# Designing a minibinder for an HK97 gp10 family phage protein

The target is an HK97 gp10 family phage protein, or possibly one domain of it.

Target sequence: MSKPTDTAQFLEDLNGGAFISQIGHALSEVAAGVVDHGKAGKLVITLDITQIGESSQVKINHKLDYKVPTKRGTRSENTRLDTPMHVGTGGSITMFPEKHDQLFSREEAPISPRT

Starting binder sequence: PRPGESSEERWRRLKRDTPLIQQGQHVLWEIYTRIREGATEDDLERPDRAFEEAMAELASRLSPEVFGLHMPPERMRKFRERFKRWMQEIKEAR

Co-folded model of the target and the binder:
Amino acid sequence: MSKPTDTAQFLEDLNGGAFISQIGHALSEVAAGVVDHGKAGKLVITLDITQIGESSQVKINHKLDYKVPTKRGTRSENTRLDTPMHVGTGGSITMFPEKHDQLFSREEAPISPRT
Amino acid sequence: PRPGESSEERWRRLKRDTPLIQQGQHVLWEIYTRIREGATEDDLERPDRAFEEAMAELASRLSPEVFGLHMPPERMRKFRERFKRWMQEIKEAR
Repeated sequence: MSKPTDTAQFLEDLNGGAFISQIGHALSEVAAGVVDHGKAGKLVITLDITQIGESSQVKINHKLDYKVPTKRGTRSENTRLDTPMHVGTGGSITMFPEKHDQLFSREEAPISPRT
Repeated sequence: PRPGESSEERWRRLKRDTPLIQQGQHVLWEIYTRIREGATEDDLERPDRAFEEAMAELASRLSPEVFGLHMPPERMRKFRERFKRWMQEIKEAR
């Protein structure tokens, strides 16, 4: 079953690919600074995940911070952006609904919910 | 990545473009939510046409600049493949 999120695809889907591009830029900046100056750098990715209403959908608030050692000093990018996503059975996070199971259950809501 | 662009210029451009691309991402989410809930049999039988209609709707709701930032050719090609697989899954579930 697709319990684990496809991490590569998930990251590519954040902000239409802009987030993964920002990470790539930041990684290169940090790596160059580390090599040029022989000092440690840092990159932090923060994902805050919240439910959208009472649905099986979530909002991924994603933030990138990084520190480049050098005359550039310490830079911190605090852009907080949201990407809405779907949560499937087992907690898999996808841009499209992952499985027909969810669509099947939702569209065929029983007449006797028997709660 | 543009020729002759410095690292700082590239970062400024990425930062400027990010909110515009986010706008497109939210519009796409709305479109796909509607398709999940209401794809017609014609949509399921003709997924390439359904994809083109979704992209036309996206383009009409965004400026040409924002649409181009969101859907460069390589991204659109990958997205079409994922969309078509998704349509097939919906069809098989019905």

All structures and binding effects described here are computed predictions; none has been measured.

## Mutant 1: S7Q

Binder S7 lies in helix 1. Its contacts are unknown, because the starting design, the initial baseline, cannot be placed reliably on the target. Should S7Q be avoided?

Result: Not necessarily; it is predicted to be neutral. The mutant's placement is also uncertain, so there are no contacts to interpret. The baseline stays.

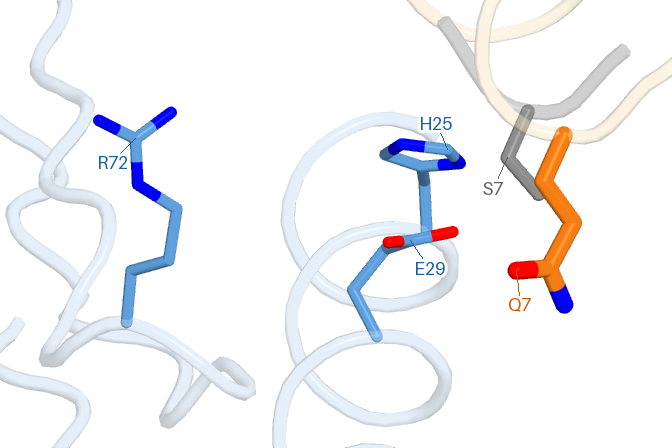
Binder S7Q, with the old side chain in gray, the new one in orange, and target H25, E29 and R72 in blue. Here and below, any dashes link polar atoms that lie close in one sampled model; some don't hold up in repeat predictions, and the text doesn't count them.

## Mutant 2: T18Q

Binder T18, further along helix 1, likewise has no contacts that can be assigned. Is there any binding penalty from T18Q?

Result: None; it brings a large predicted bonus and becomes the baseline. The binder now takes a defined position. Its Q18 hydrogen-bonds through the backbone to target N15, while the side chain bonds to target N15 and Q22 and rests against N15 and L81. These contacts may help, as may removing threonine, whose branching near the backbone suits helices poorly.

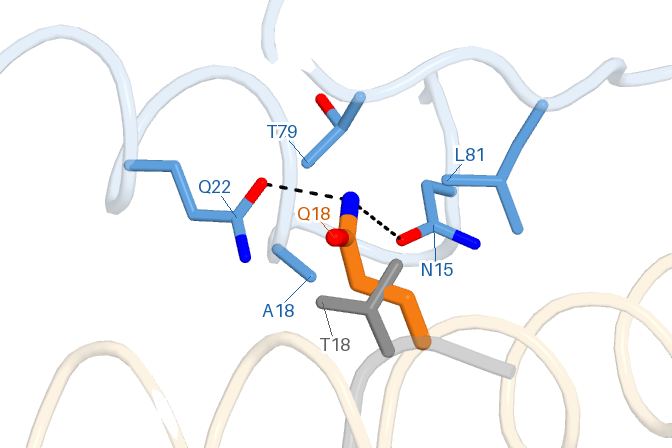
Binder T18Q with target N15, A18, Q22, T79 and L81.

## Mutant 3: Q22H+R82H

Binder Q22, in helix 1, lies against target L81 and hydrogen-bonds to the backbone of target D82. Binder R82, in helix 5, touches target Q9 and F96 and forms a salt bridge with D13. Is Q22H+R82H likely to reinforce the interaction?

Result: No, it is predicted to undermine it severely, and the baseline stays. The binder no longer docks convincingly. Histidine may miss the geometry of the glutamine bond, and it lacks arginine's reach and dependable charge. Either replacement, or both, could be responsible.

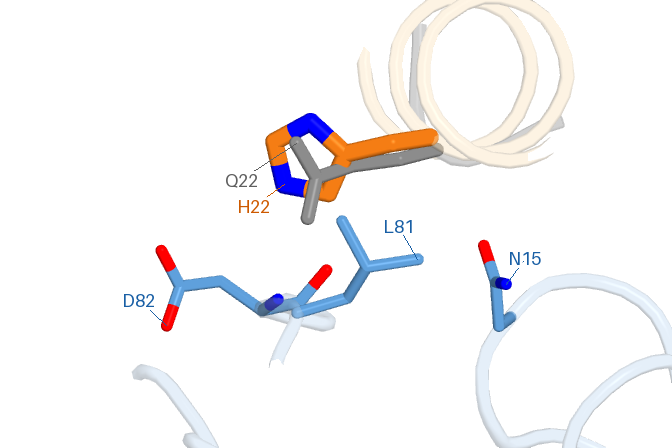
Binder Q22H with target N15, L81 and D82.

## Mutant 4: Q25N

Binder Q25, in helix 1, rests against target loop residues N15 and G16. Does Q25N give the target a stronger partner than the baseline?

Result: No, a far weaker one is predicted, so Q25 stays. The shorter amide touches and hydrogen-bonds to target N15 but leaves G16, and binder P19 loses target L81. Drawing closer to the loop may shift the helix unfavorably in this particular baseline.

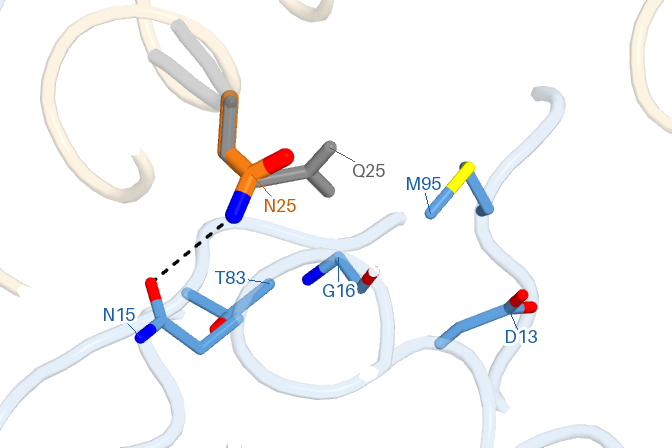
Binder Q25N with target D13, N15, G16, T83 and M95.

## Mutant 5: W29F+R36G

In helix 1, binder W29 contacts target I52, Q57, P84 and H86, hydrogen-bonding to Q57 and H86. Binder R36 leans on target P97. Should W29F+R36G be avoided?

Result: No, it boosts predicted binding, and both replacements enter the baseline. Binder F29 fits against target Q57, P84, M85 and H86 without the hydrogen bonds, while G36 only grazes target P97. Binder Q25 loses target N15 and G16, and binder F83 loses target F96. The smaller ring may sit more comfortably, but the contacts do not explain the gain, and neither replacement can be credited alone.

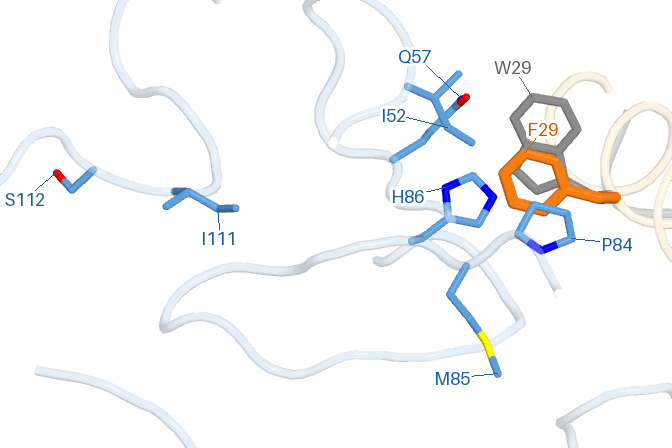
Binder W29F with target residues including I52, Q57, P84, M85 and H86.

## Mutant 6: E8Q

Binder E8, early in helix 1, makes no consistent contact with the target. Is there any binding penalty from E8Q?

Result: None is predicted, and no bonus either, so the baseline stays. Binder Q8 brushes target E29 and R75. Binder Q18 gains contact with target Q22, and binder H26 bonds to the backbone of target D82. The charge at this peripheral position seems to matter little.

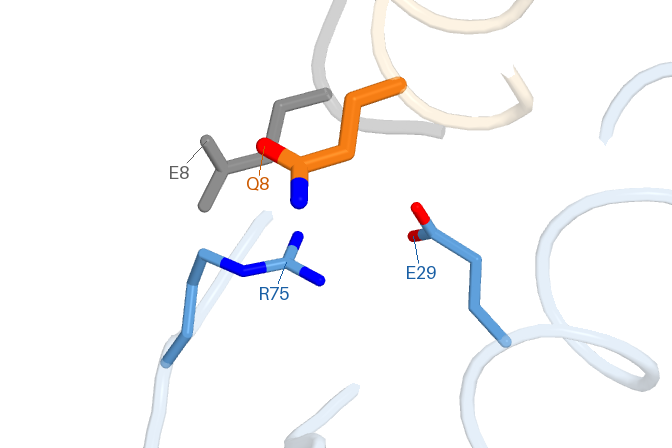
Binder E8Q with target E29 and R75.

## Mutant 7: L28K

Binder L28, in helix 1, makes a nonpolar contact with target M95. Is the interaction likely to be reinforced by L28K?

Result: No, it is predicted to be undermined, and L28 stays. The lysine finds no lasting partner, binder Q18 stops packing against target N15, and binder P19 loses target L81. A charged side chain is probably a poor neighbor for the target's hydrophobic methionine.

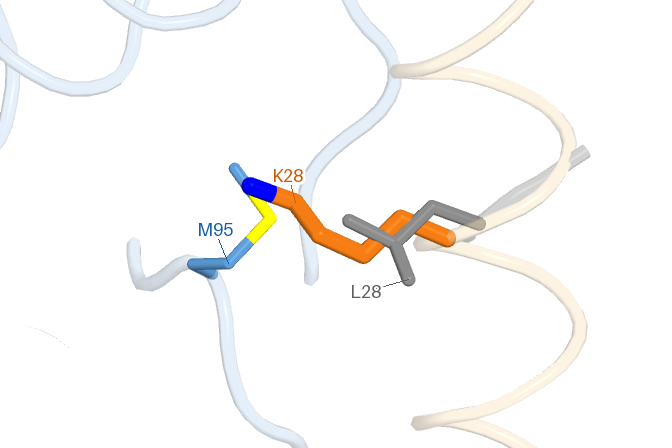
Binder L28K with target M95.

## Mutant 8: L14T+F29L

In helix 1, binder L14 touches target Q22, and binder F29 covers target Q57, P84, M85 and H86. Does L14T+F29L give the target a stronger partner?

Result: No, the modelled partner is weaker, and the baseline stays. Binder T14 hardly reaches target Q22, while L29 keeps the ring's neighbors. Binder Q22 and Q25 gain packing with target D82 and N15, respectively, and binder T33 trades packing against target H86 for a hydrogen bond to Q57. Threonine may unsettle the helix, or leucine may fill its site less fully; the two effects cannot be separated.

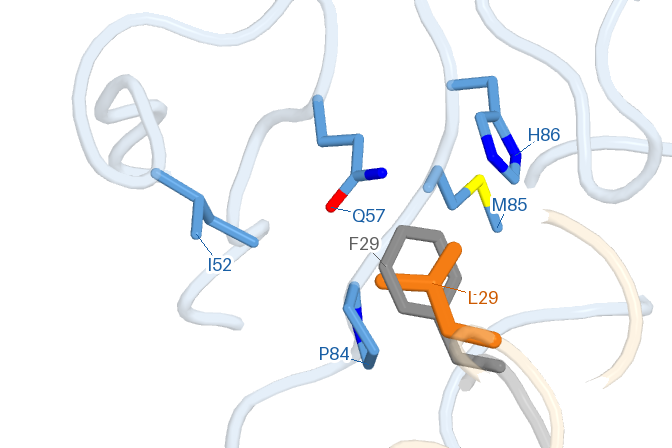
Binder F29L with target I52, Q57, P84, M85 and H86.

## Mutant 9: R82K+I90L

In helix 5, binder R82 forms a salt bridge with target D13 and touches Q9 and F96, while binder I90 has no regular target partner. Should R82K+I90L be avoided?

Result: Not necessarily; the computed effect is neutral, and the baseline stays. Binder K82 keeps the salt bridge and target F96 but gives up Q9, and binder L90 reaches target K99. Lysine plausibly serves because it preserves a positive charge on a long side chain.

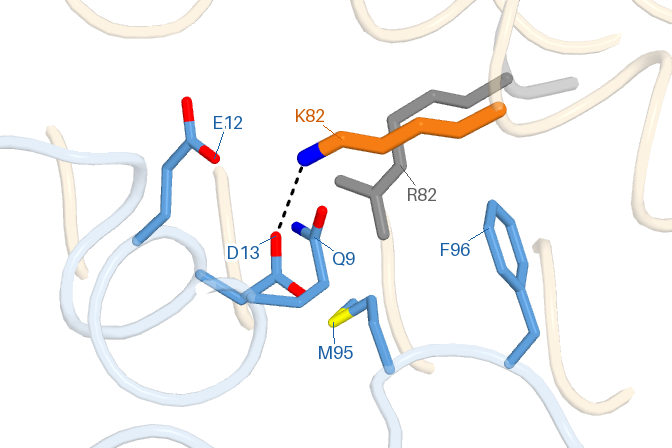
Binder R82K with target Q9, E12, D13, M95 and F96.

## Mutant 10: R75L

Binder R75, in helix 5, lies against target G16. Is there any binding penalty from R75L?

Result: Yes, a penalty is predicted, so R75 stays. Leucine only skims target G16, although binder Q25 regains contact there. Glycine leaves the loop's polar backbone accessible, which probably suits a long hydrogen-bond donor better than a shorter, nonpolar group.

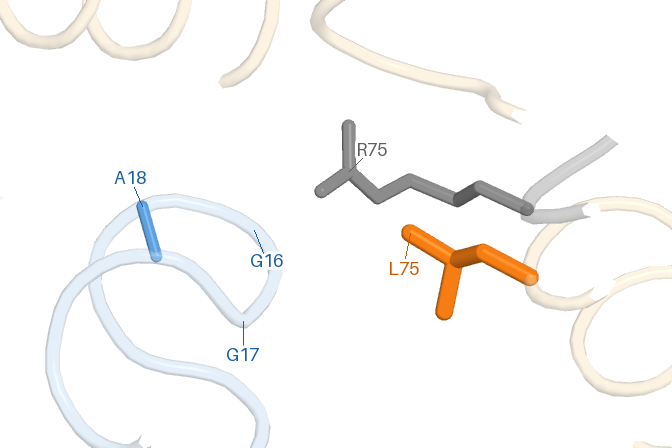
Binder R75L with target G16, G17 and A18.

## Mutant 11: A93Y

Binder A93, near the end of helix 5, just brushes target H100. Is A93Y likely to reinforce the interaction?

Result: No, predicted binding is left about as it is, and the baseline stays. The tyrosine settles against target K99. Covering a flexible lysine at the edge of the interface may be worth little.

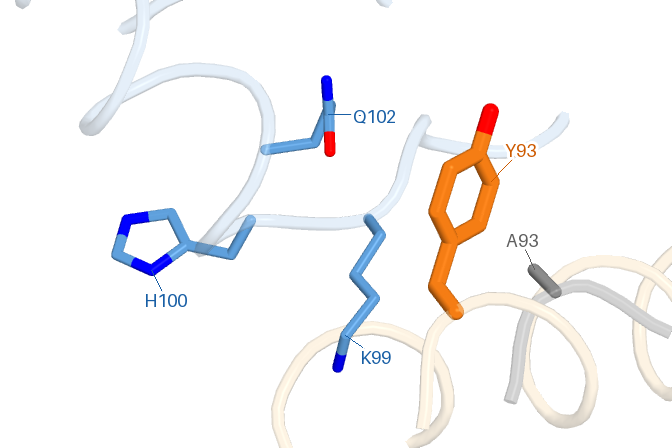
Binder A93Y with target K99, H100 and Q102.

## Mutant 12: Q18A

Binder Q18, in helix 1, has a backbone hydrogen bond to target N15. Its side chain bonds to target N15 and Q22 and touches N15 and L81. Does Q18A give the target a stronger partner than the baseline?

Result: Yes, a stronger one is predicted, and it becomes the baseline. Alanine keeps only the backbone bond. Binder W11 exchanges target T79 for H25, binder L14 gains target S21 and H25, and binder I21 loses target N15. The glutamine's side-chain bonds thus appear dispensable. Helix preference fits the order of alanine, then glutamine, then threonine, and a small residue may also let the helix settle closer.

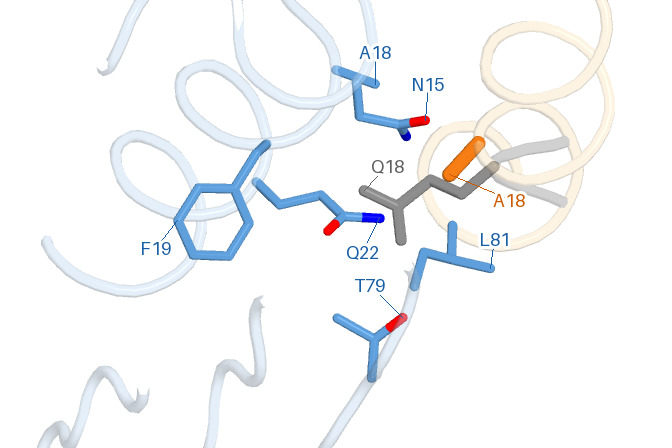
Binder Q18A with target N15, A18, F19, Q22, T79 and L81.

## Mutant 13: Y32F

Binder Y32, in helix 1, rests on target M95 and F96. Should Y32F be avoided?

Result: Not necessarily; it is modelled as neutral, and Y32 stays. Phenylalanine keeps target F96 but not M95. Binder Q22 gains a hydrogen bond to target D82, while binder K15 loses its bond to the backbone of target N78. The tyrosine hydroxyl appears unnecessary.

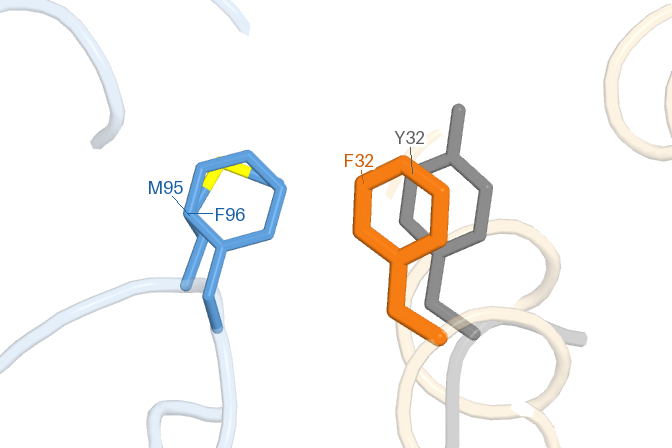
Binder Y32F with target M95 and F96.

## Mutant 14: A39V

Binder A39 sits in a loop, without sustained target contact. Is there any binding penalty from A39V?

Result: Neither a penalty nor a bonus is predicted, so the baseline stays. Valine touches target L103, and its backbone hydrogen-bonds to that of target F104. Binder R94 also meets target L103. This stretch near the target's end may be too mobile to reward contact.

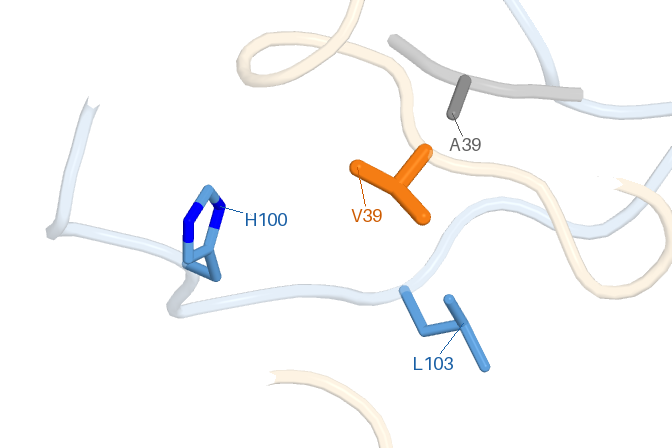
Binder A39V with target H100 and L103.

## Mutant 15: E89Q

Binder E89, in helix 5, does not reliably touch the target. Is the interaction likely to be reinforced by E89Q?

Result: No, it is expected to remain much the same, and the baseline stays. Glutamine also finds no partner on the target, which probably explains why removing the charge matters so little.

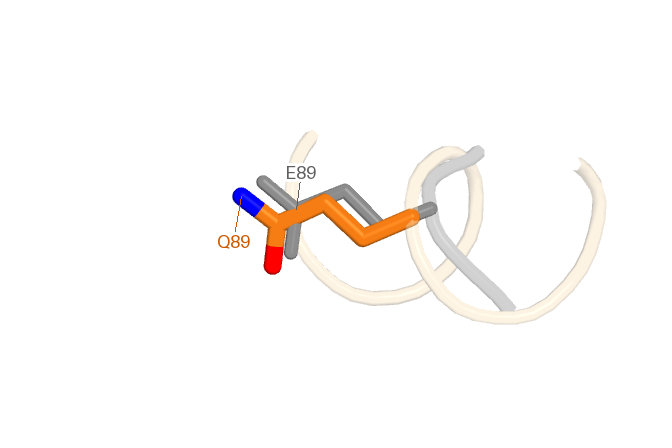
Binder E89Q, with no target residue near enough to be drawn.

## Mutant 16: H26R

Binder H26, in helix 1, hydrogen-bonds to the backbone and side chain of target D82 and lies against P84. Does H26R give the target a stronger partner?

Result: No, a roughly equivalent one is predicted, and H26 stays. Arginine loses those bonds and only grazes target P84. Binder Q22 picks up a hydrogen bond to target D82, which may compensate.

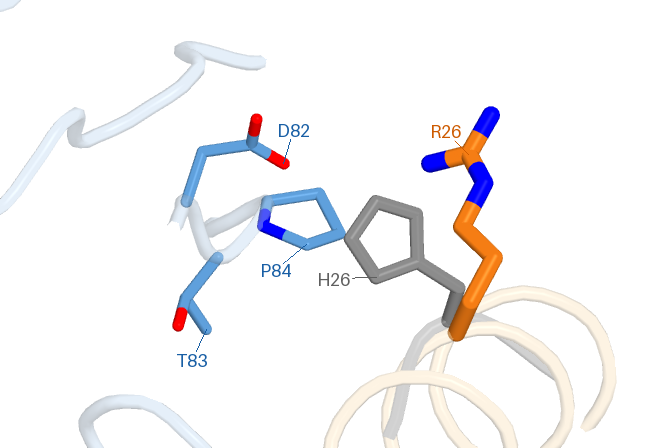
Binder H26R with target D82, T83 and P84.

## Mutant 17: P19Y

Binder P19, in helix 1, sits against target L81. Should P19Y be avoided?

Result: Not necessarily; its predicted effect is neutral, and the baseline stays. Tyrosine scarcely meets target L81. Binder S7 gains contact with target E29, and binder E8 packs and forms a salt bridge with target R75. Meanwhile, binder L14 loses target S21 and Q22, and binder I21 loses target G16. These gains and losses may cancel.

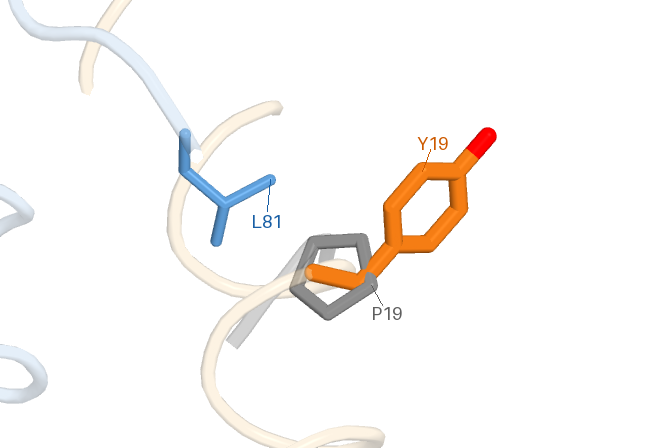
Binder P19Y with target L81.

## Mutant 18: R10E

Binder R10, in helix 1, lies along target H25. Is there any binding penalty from R10E?

Result: None is computed, and no bonus either, so R10 stays. Glutamate keeps the packing with target H25 and adds a hydrogen bond to it. Histidine is often uncharged, which may explain why either charge is tolerated beside it.

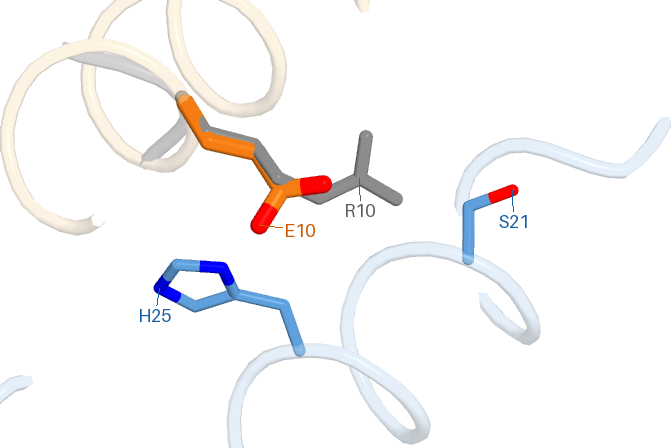
Binder R10E with target S21 and H25.

## Mutant 19: Q25N+F79V

In the current baseline, binder Q25 in helix 1 touches target G16, and binder F79 in helix 5 touches target M95. Is Q25N+F79V likely to reinforce the interaction?

Result: No, it is predicted to leave it about as it is, and the baseline stays. Binder N25 lightly brushes target N15, G16, T83, P84 and M95, while V79 makes no lasting contact. Binder I21 moves from target G16 to N15. The contacts do not explain the contrast with mutant 4. The changed baseline or the accompanying F79V may make asparagine tolerable.

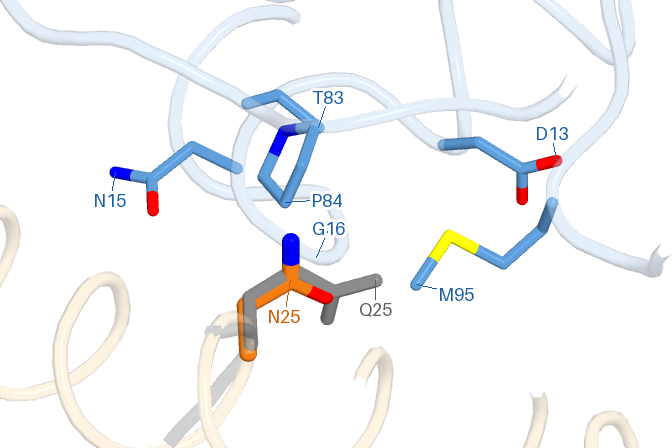
Binder Q25N with target D13, N15, G16, T83, P84 and M95.

## Which design ranks highest?

Mutant 12 is the best of the series, differing from the start by T18A+W29F+R36G. It is predicted to bind far better than the start, with a confidently modelled interface.

Final binder sequence: PRPGESSEERWRRLKRDAPLIQQGQHVLFEIYTRIGEGATEDDLERPDRAFEEAMAELASRLSPEVFGLHMPPERMRKFRERFKRWMQEIKEAR

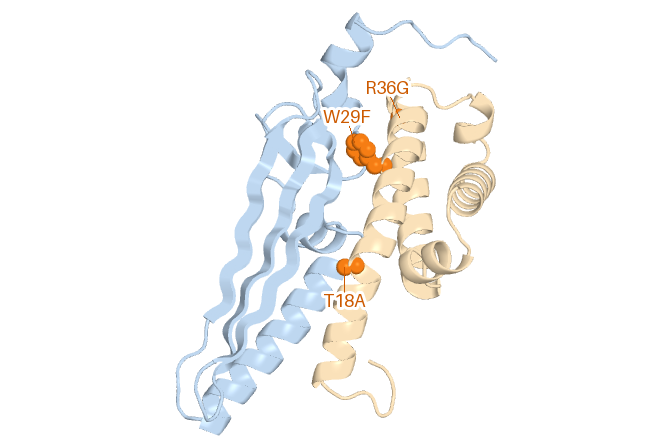
The final complex, with the target in pale blue, the binder in pale orange, and side chains that differ from the start as orange spheres.

## What does this target want from a binder?

The predictions favor an interface carried by binder helix 1 and supported by helix 5. At binder position 18, they prefer a small, helix-forming residue whose backbone bonds to target N15. Single replacements also support a hydrophobic residue at binder position 28, against target M95, and a long, polar arginine at 75, against target G16.

Evidence from paired replacements is less certain. It favors phenylalanine at binder position 29, against target Q57, P84, M85 and H86, together with glycine at 36 and leucine at 14. It also supports glutamine at binder position 22 for the backbone of target D82, and arginine or lysine at binder position 82 for target D13.

In the binder, the predictions argue against threonine at 18, lysine at 28, leucine at 75, Q22H+R82H and L14T+F29L. Asparagine at 25 is risky, with a cost that depends on the surrounding sequence. Extra contacts at the margins, as at binder positions 39 and 93, bring no clear predicted gain.